Client: The target is a HigA family addiction module antidote protein: MQSKSHSTTGKKSGAPKKLAPIHPGEILLEDYMKPLGLSAHRLGLDLHVPANRIAAIVRGERAITADTAMRLARYFSNTSAQFWLNGQVHYDLEVARDELTANIEREVHPRSVAS
The starting design is a 75-residue minibinder: MSKKEVLAKLEEVKETIEIMKNDPNIGSSPKVRLAQYLLQIIKPYAEKDKEIGELYEERYNALEDYIEMRKKLAQ

This is the structural model for those sequences.
Amino acid sequence: MQSKSHSTTGKKSGAPKKLAPIHPGEILLEDYMKPLGLSAHRLGLDLHVPANRIAAIVRGERAITADTAMRLARYFSNTSAQFWLNGQVHYDLEVARDELTANIEREVHPRSVAS
Amino acid sequence: MSKKEVLAKLEEVKETIEIMKNDPNIGSSPKVRLAQYLLQIIKPYAEKDKEIGELYEERYNALEDYIEMRKKLAQ
């Protein structure tokens, strides 16, 4: 039995307040490939792209390009190329913000237009 | 973020919800998590701008309705 009393008045334990960014490859894997029983090999054949590209995308190691987004949107016709690309842009910017912001702010200064 | 960028994110949330509603499969939660993530980013701006606030509330309620519907289907 923990020694802490039942009279604790705090909120739930401090779960992270901020949701993590989602790589669109996770959406592809979890919302499309798994429910439809599609392997990276089968999807690669159907999209006419290398299966290792699909595999890398679902692992979050490779970006969805415009070409791949258009193929995905045609294949999964309730989605759009913009949906896939927007997901990639959000992921890229959020990862970059976490990794690069301090360095960029140190090295790059806003352009001054005041005389 | 600029207001234009926030409004664009609100449109992405709307599209994500429409995709989920019309998806032939009930998938896992990554699209729900994406919509929630985008709304979390938007929320501070929704508190400061009336137009953004109205769209935020509309999208938030639409997502909550979808989540509730999904819970009933999972029974």
């Amino acid at each position: 039995m923990q020694s802490k009393s039942h009279s604790t008045t705090g909120k739930k334990s401090g779960a992270p307040k901020k949701l993590a960014p989602i790589h669109p490859g996770e959406i592809l894997l979890e919302d499309y490939m798994k429910p439809l029983g599609l392997s990276a090999h089968r999807l690669g054949l159907d999209l006419h792209v290398p299966a290792n590209r699909i595999a890398a995308i679902v692992r979050g190691e490779r970006a969805i390009t415009a070409d791949t987004a258009m193929r995905l949107a045609r294949y999964f016709s309730n989605t759009s190329a913009q949906f896939w690309l927007n997901g990639q842009v959000h992921y890229d910017l959020e990862v970059a913000r976490d990794e690069l912001t301090a360095n960029i702010e140190r090295e790059v200064h806003p352009r001054s237009v005041a005389s | 973020m600029s207001k234009k960028e926030v409004l664009a994110k609100l449109e992405e949330v709307k599209e994500t919800i429409e995709i989920m509603k019309n998806d032939p499969n009930i998938g896992s939660s990554p699209k729900v998590r994406l919509a929630q993530y985008l709304l979390q980013i938007i929320k501070p701006y929704a508190e400061k701008d009336k137009e953004i606030g109205e769209l935020y509330e509309e999208r938030y309620n639409a997502l909550e309705d979808y989540i509730e519907m999904r819970k009933k289907l999972a029974q």
How does it sit?

Consultant: All structures and outcomes here are computed predictions, judged at the interface, rather than measurements. Two of the binder's three helices meet the target. In helix 1, T16 and I19 rest against target F83. In helix 2, K31 and R33 form salt bridges with target D31 and E26, L34 covers target I27, and Y37 lies along the target loop from L19 to I22.

Client: The first trial is P to A at position 30, early in helix 2. What happens?

Consultant: The proline touches target E26, I27, E30 and D31. With alanine, predicted binding is improved, and this becomes the running best. A30 keeps target I27 and makes a backbone hydrogen bond to target D31, probably because alanine has the amide hydrogen that proline lacks. Binder I26 also settles against target Y32 and L36.

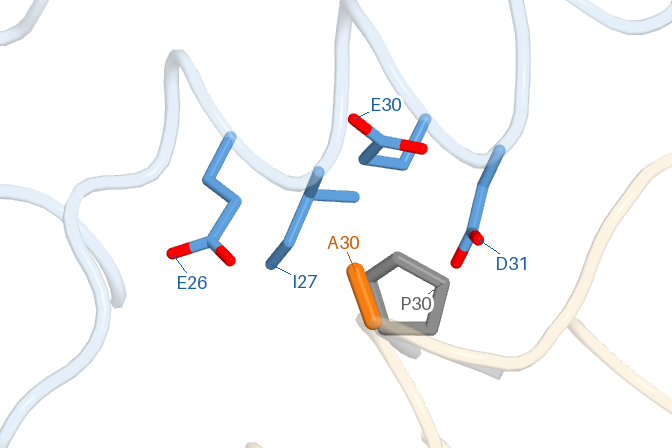
P to A at position 30, with the old side chain gray, the new one orange, and target E26, I27, E30 and D31 blue. The close-ups each come from a single predicted structure, whose polar contacts are dashed; some don't hold up in repeat predictions, and the text doesn't count them.

Client: And E to R at position 64?

Consultant: This helix 3 glutamate has no lasting contact with the target. Predicted binding is unchanged, so the running best stands. Arginine finds no partner either, which likely explains why reversing the charge matters so little.

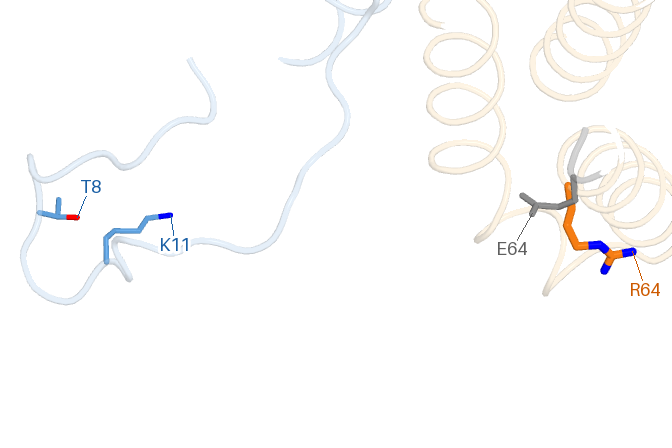
E to R at position 64, with target T8 and K11.

Client: What about G to V at position 53 with Y to T at position 56?

Consultant: Both sit in helix 3, and neither steadily touches the target. The pair ranks far worse, with no reliable bound arrangement, and is dropped. Interface contacts don't explain this; the binder's own fold may be disturbed.

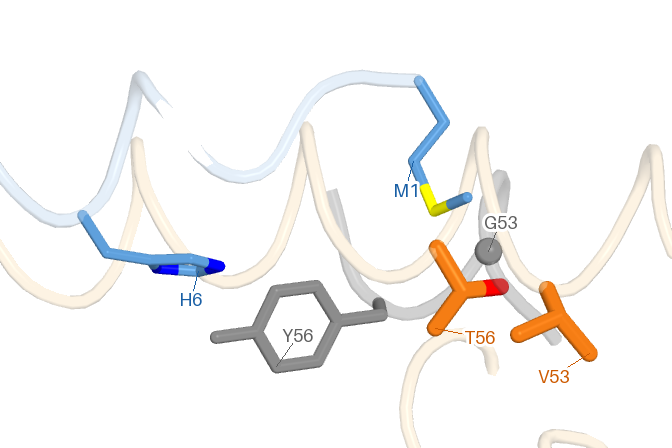
G to V at position 53 and Y to T at position 56, overlaid on the earlier pose, with target M1 and H6.

Client: How does A to D at position 30 fare?

Consultant: The alanine touches target I27 and bonds through its backbone to target D31. Predicted binding is greatly reduced, and alanine stays. No dependable complex emerges, plausibly because target E26, E30 and D31 repel another negative charge.

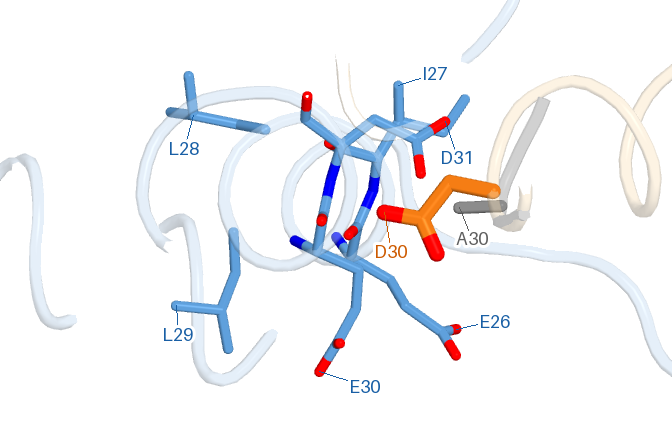
A to D at position 30, overlaid on the earlier pose, with target E26 through D31.

Client: Binder L34 lies against target I27. What does L to D at position 34 do?

Consultant: The variant is predicted to bind far more weakly and is discarded. It has no convincing placement on the target. Burying a charge against isoleucine probably costs aspartate its water without supplying a partner.

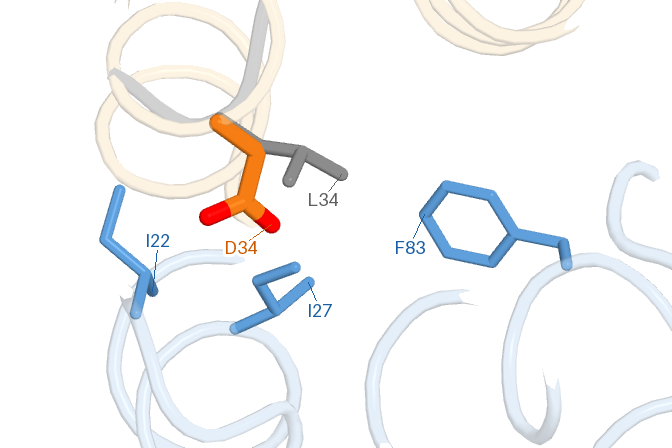
L to D at position 34, overlaid on the earlier pose, with target I22, I27 and F83.

Client: And L to H at position 34 with Y to F at position 37?

Consultant: L34 covers target I27, while Y37 lines target L19, A20 and P21 and hydrogen-bonds to target E94. This ranks far worse and is set aside, its docking uncertain. Histidine is more polar than leucine, and phenylalanine lacks the bonding hydroxyl, but neither substitution can be singled out.

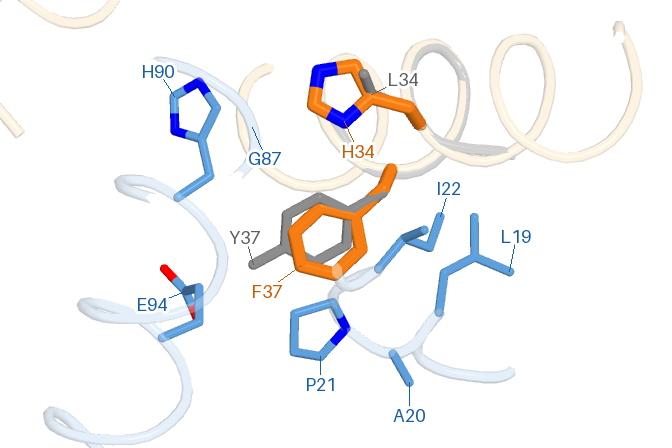
L to H at position 34 and Y to F at position 37, overlaid on the earlier pose, with target L19 through I22, H90 and E94.

Client: What comes of T to M at position 16 with I to Y at position 26?

Consultant: T16 touches target F83, and I26, in the binder's loop, touches target Y32 and L36. Predicted binding is sharply reduced, so neither is kept. Those contacts persist and Y26 adds target F76, but the binder shifts, losing hydrogen bonds to target D31 and L19. The extra bulk may push it out of position.

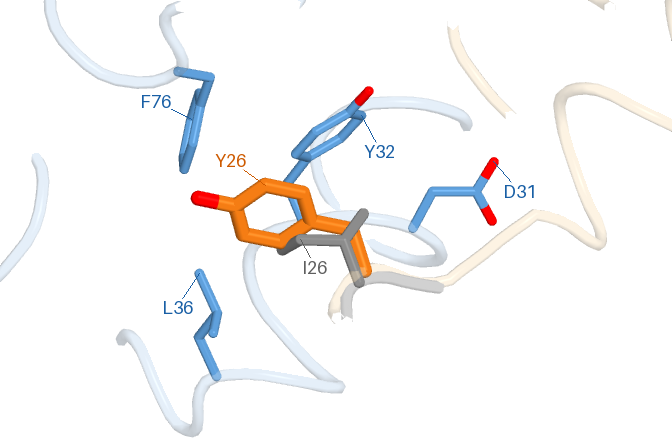
I to Y at position 26, with target D31, Y32, L36 and F76.

Client: What about L to Y at position 34 with Y to N at position 37?

Consultant: Again, leucine starts on target I27, and tyrosine on the target loop and E94. This pair ranks better and becomes the running best. Y34 spans target I27, G87 and H90, while N37 hydrogen-bonds to target H90 and the backbone of target L19. The smaller residue may make room for the larger, though their contributions aren't separated.

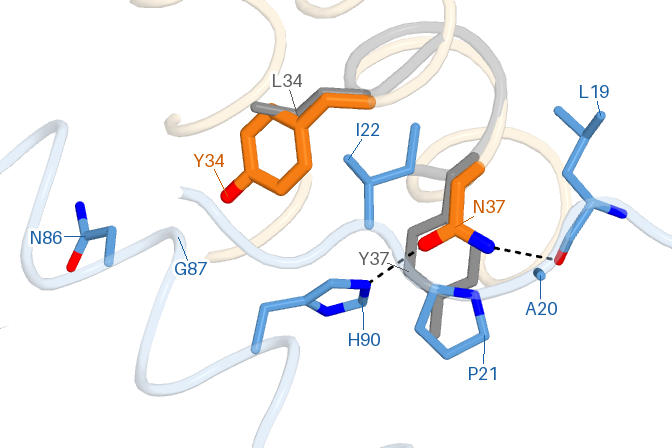
L to Y at position 34 and Y to N at position 37, with target L19 through I22, G87 and H90.

Client: And E to A at position 15 with S to E at position 29?

Consultant: E15 hydrogen-bonds to target S80 and touches target F83; the backbone of S29 bonds to target D31. Predicted binding is unchanged, and neither is adopted. A15 loses its contacts, while E29 keeps the backbone bond. The glutamate at 15 seems dispensable, unless the two effects cancel.

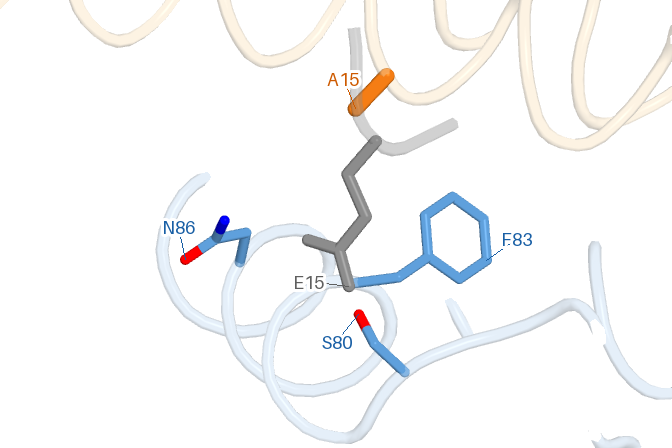
E to A at position 15, with target S80, F83 and N86.

Client: How about E to S at position 12 with R to K at position 33?

Consultant: E12 rests on target N86; R33 touches target I22 and pairs with target E26. The design is predicted to bind more tightly, and both substitutions carry forward. S12 hydrogen-bonds to target H90, which loses its bond to binder N37, and K33 keeps arginine's partners. Binder M1 and E5 gain contact with target R97 and L93, so helix 1 may sit closer, although credit belongs to the pair.

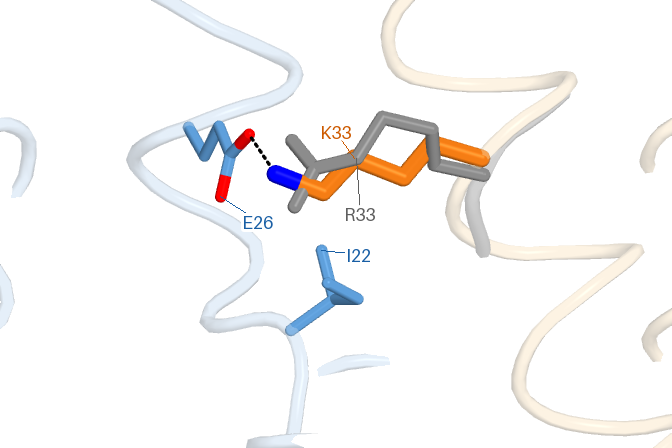
R to K at position 33, with target I22 and E26.

Client: What follows from T to V at position 16 with A to G at position 30?

Consultant: T16 meets target F83, and A30 now touches target E26 and I27 besides bonding to target D31. The ranking is about the same, so the running best stays. Valine, similar in size to threonine, still meets F83. Glycine gives up the packing but keeps the backbone bond, suggesting that the bond matters more.

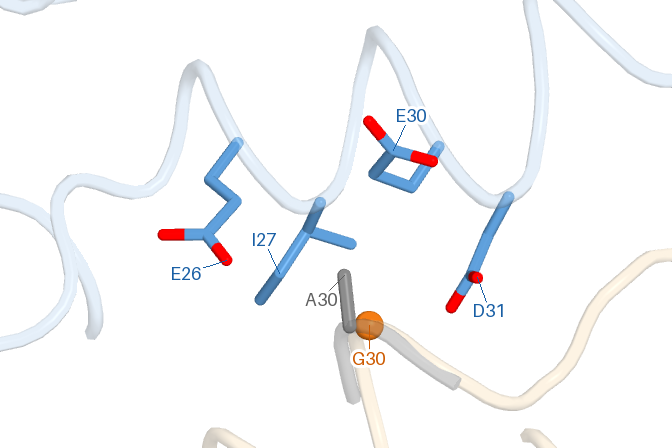
A to G at position 30, with target E26, I27, E30 and D31.

Client: And K to L at position 31?

Consultant: The lysine lies across target I27 and F83, with a salt bridge to target D31 and a hydrogen bond to target Y32. Predicted binding is unchanged, and lysine remains. Leucine loses those two polar links but keeps most of the packing and a backbone bond. New bonds from binder S28 and S29 to target D31 may compensate.

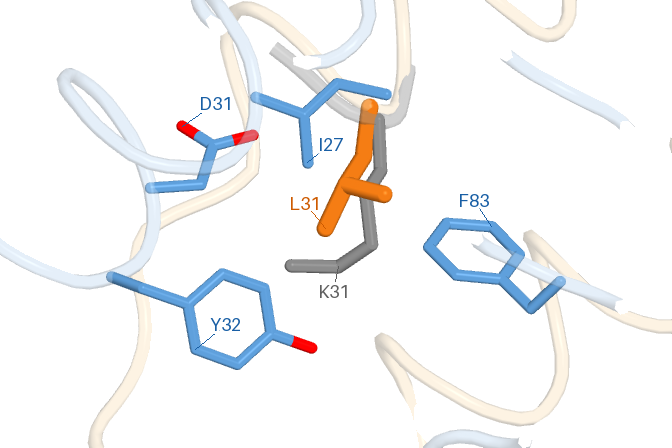
K to L at position 31, with target I27, D31, Y32 and F83.

Client: What about K to G at position 9 with K to R at position 33?

Consultant: In helix 1, K9 bonds to target H90 and E94 but sits near the positive target R97. K33 contacts target I22 and E26. The pair ranks about level and isn't kept. G9 only grazes H90, and R33 retains just the E26 salt bridge. Relief from repulsion by R97 may offset the lost bonds.

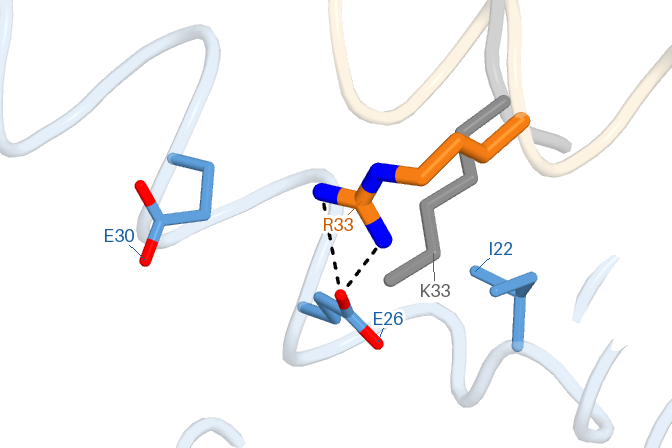
K to R at position 33, with target I22, E26 and E30.

Client: How do I to M at position 26 and L to W at position 38 fare together?

Consultant: I26 nestles against target Y32 and L36, and L38, in helix 2, against target H90. They rank far worse and are dropped. The binder moves, M26 keeps only Y32, and W38 meets target L19 instead. Tryptophan may be too large here, though the loop substitution could contribute.

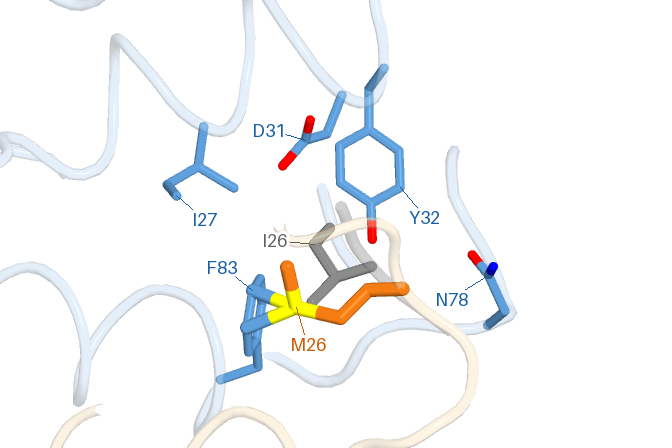
I to M at position 26, with the old binder overlaid on the new pose and target I27, D31, Y32, N78 and F83.

Client: And M to I at position 1 with A to D at position 30?

Consultant: The binder's first residue touches target R97; A30 sits by target E26, I27 and D31. Predicted binding is greatly reduced, with no trustworthy placement, so the running best holds. Aspartate alone did the same earlier, making charge repulsion the likely cause.

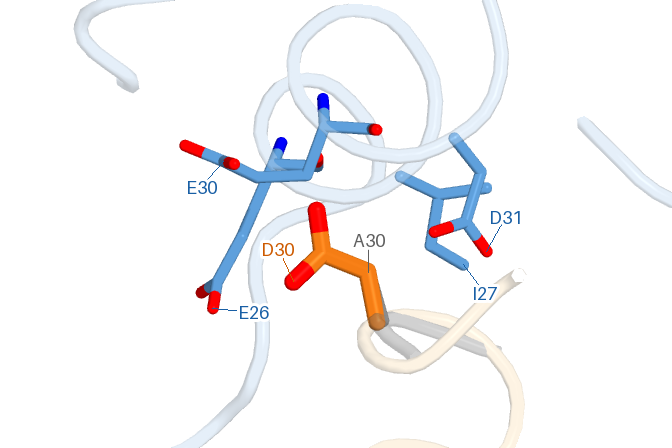
A to D at position 30, overlaid on the earlier pose, with target E26, I27, E30 and D31.

Client: What of K to L at position 9 with S to P at position 28?

Consultant: K9 bonds to target H90 and E94, and the loop residue S28 just brushes target D31. This variant is predicted to bind more weakly and is left behind. L9 touches H90 without either bond, and P28 still brushes D31. Since glycine at 9 was tolerated, lost bonds seem insufficient as an explanation; leucine's shape or a stiffened loop may matter.

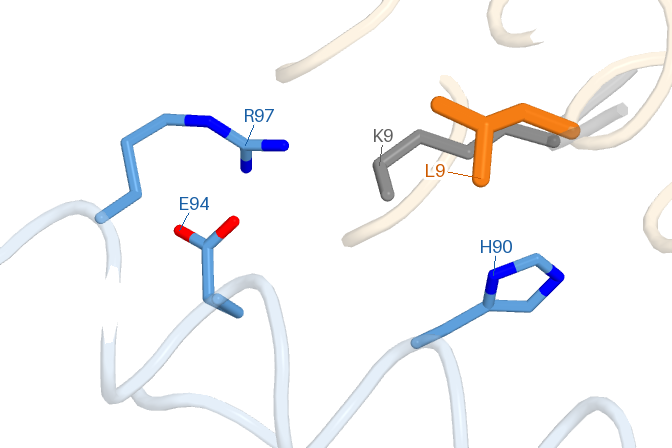
K to L at position 9, with target H90, E94 and R97.

Client: And E to K at position 5 with K to A at position 33?

Consultant: E5, in helix 1, touches target L93 and pairs with target R97, though near the acidic target E94. K33 contacts target I22 and E26. The result ranks far worse, lacks a credible bound structure, and is rejected. K5 may repel R97 while alanine strips away contacts at 33, but their shares are unknown.

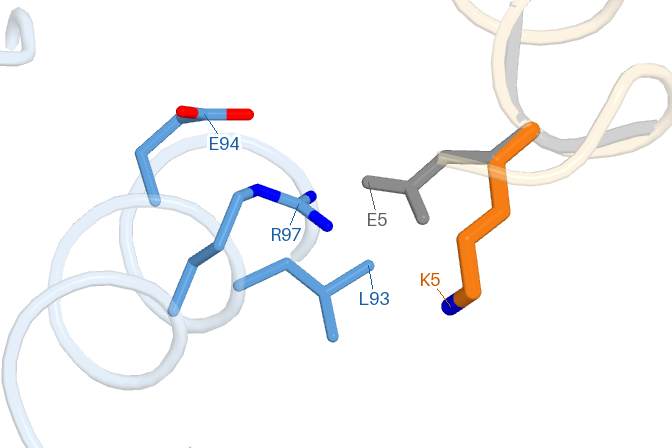
E to K at position 5, overlaid on the earlier pose, with target L93, E94 and R97.

Client: What does K to R at position 33 do alone?

Consultant: Lysine has target I22 and E26 as partners. Predicted binding is unchanged, so it stays. Arginine keeps only the E26 salt bridge. The two appear interchangeable, which suggests that serine at 12 drove their earlier joint trial's gain.

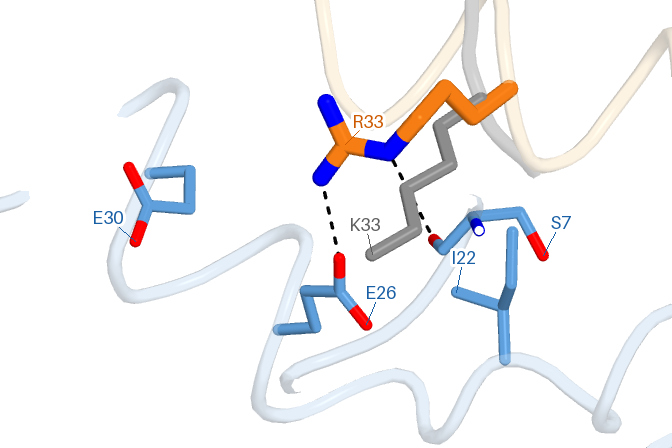
K to R at position 33, with target S7, I22, E26 and E30.

Client: And D to E at position 23 with K to L at position 33?

Consultant: D23, in the binder's loop, touches target N78, and K33 again meets target I22 and E26. The ranking holds about steady, and neither is taken up. E23 adds a hydrogen bond to target Y32, while L33 keeps I22 without the salt bridge. Either that bridge is dispensable or the new bond makes up for it.

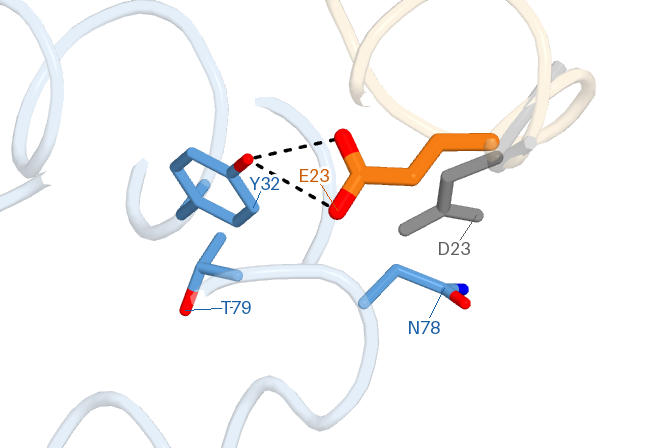
D to E at position 23, with target Y32, N78 and T79.

Client: Which design is best overall?

Consultant: The one carrying S12, A30, K33, Y34 and N37. It ranks far better than the start, with a confidently predicted interface. Its sequence is: MSKKEVLAKLESVKETIEIMKNDPNIGSSAKVKYAQNLLQIIKPYAEKDKEIGELYEERYNALEDYIEMRKKLAQ

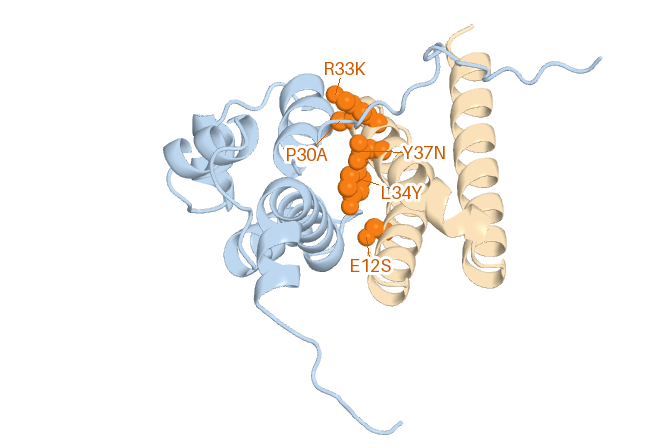
The final complex, with the target pale blue, the binder pale orange and the side chains that differ from the start as orange spheres.

Client: What does this target want from a binder?

Consultant: In helix 2, the predictions favor a small, uncharged residue at 30 whose backbone can bond to target D31. They favor tyrosine at 34, reaching target I27 and H90, together with asparagine at 37 against the target loop. Positions 31 and 33 appear to need side chains long enough to pack, with positive charge optional.

In helix 1, they favor serine at 12 beside target H90, compact packing on target F83 from 16 and 19, and probably glutamate at 5 facing target R97. Isoleucine at 26 suits target Y32 and L36.

They argue most clearly against aspartate at 30 or 34. Paired substitutions also warn against added bulk at 16, 26 and 38, and against assuming that 53 and 56 are free to change because they make no steady contact with the target.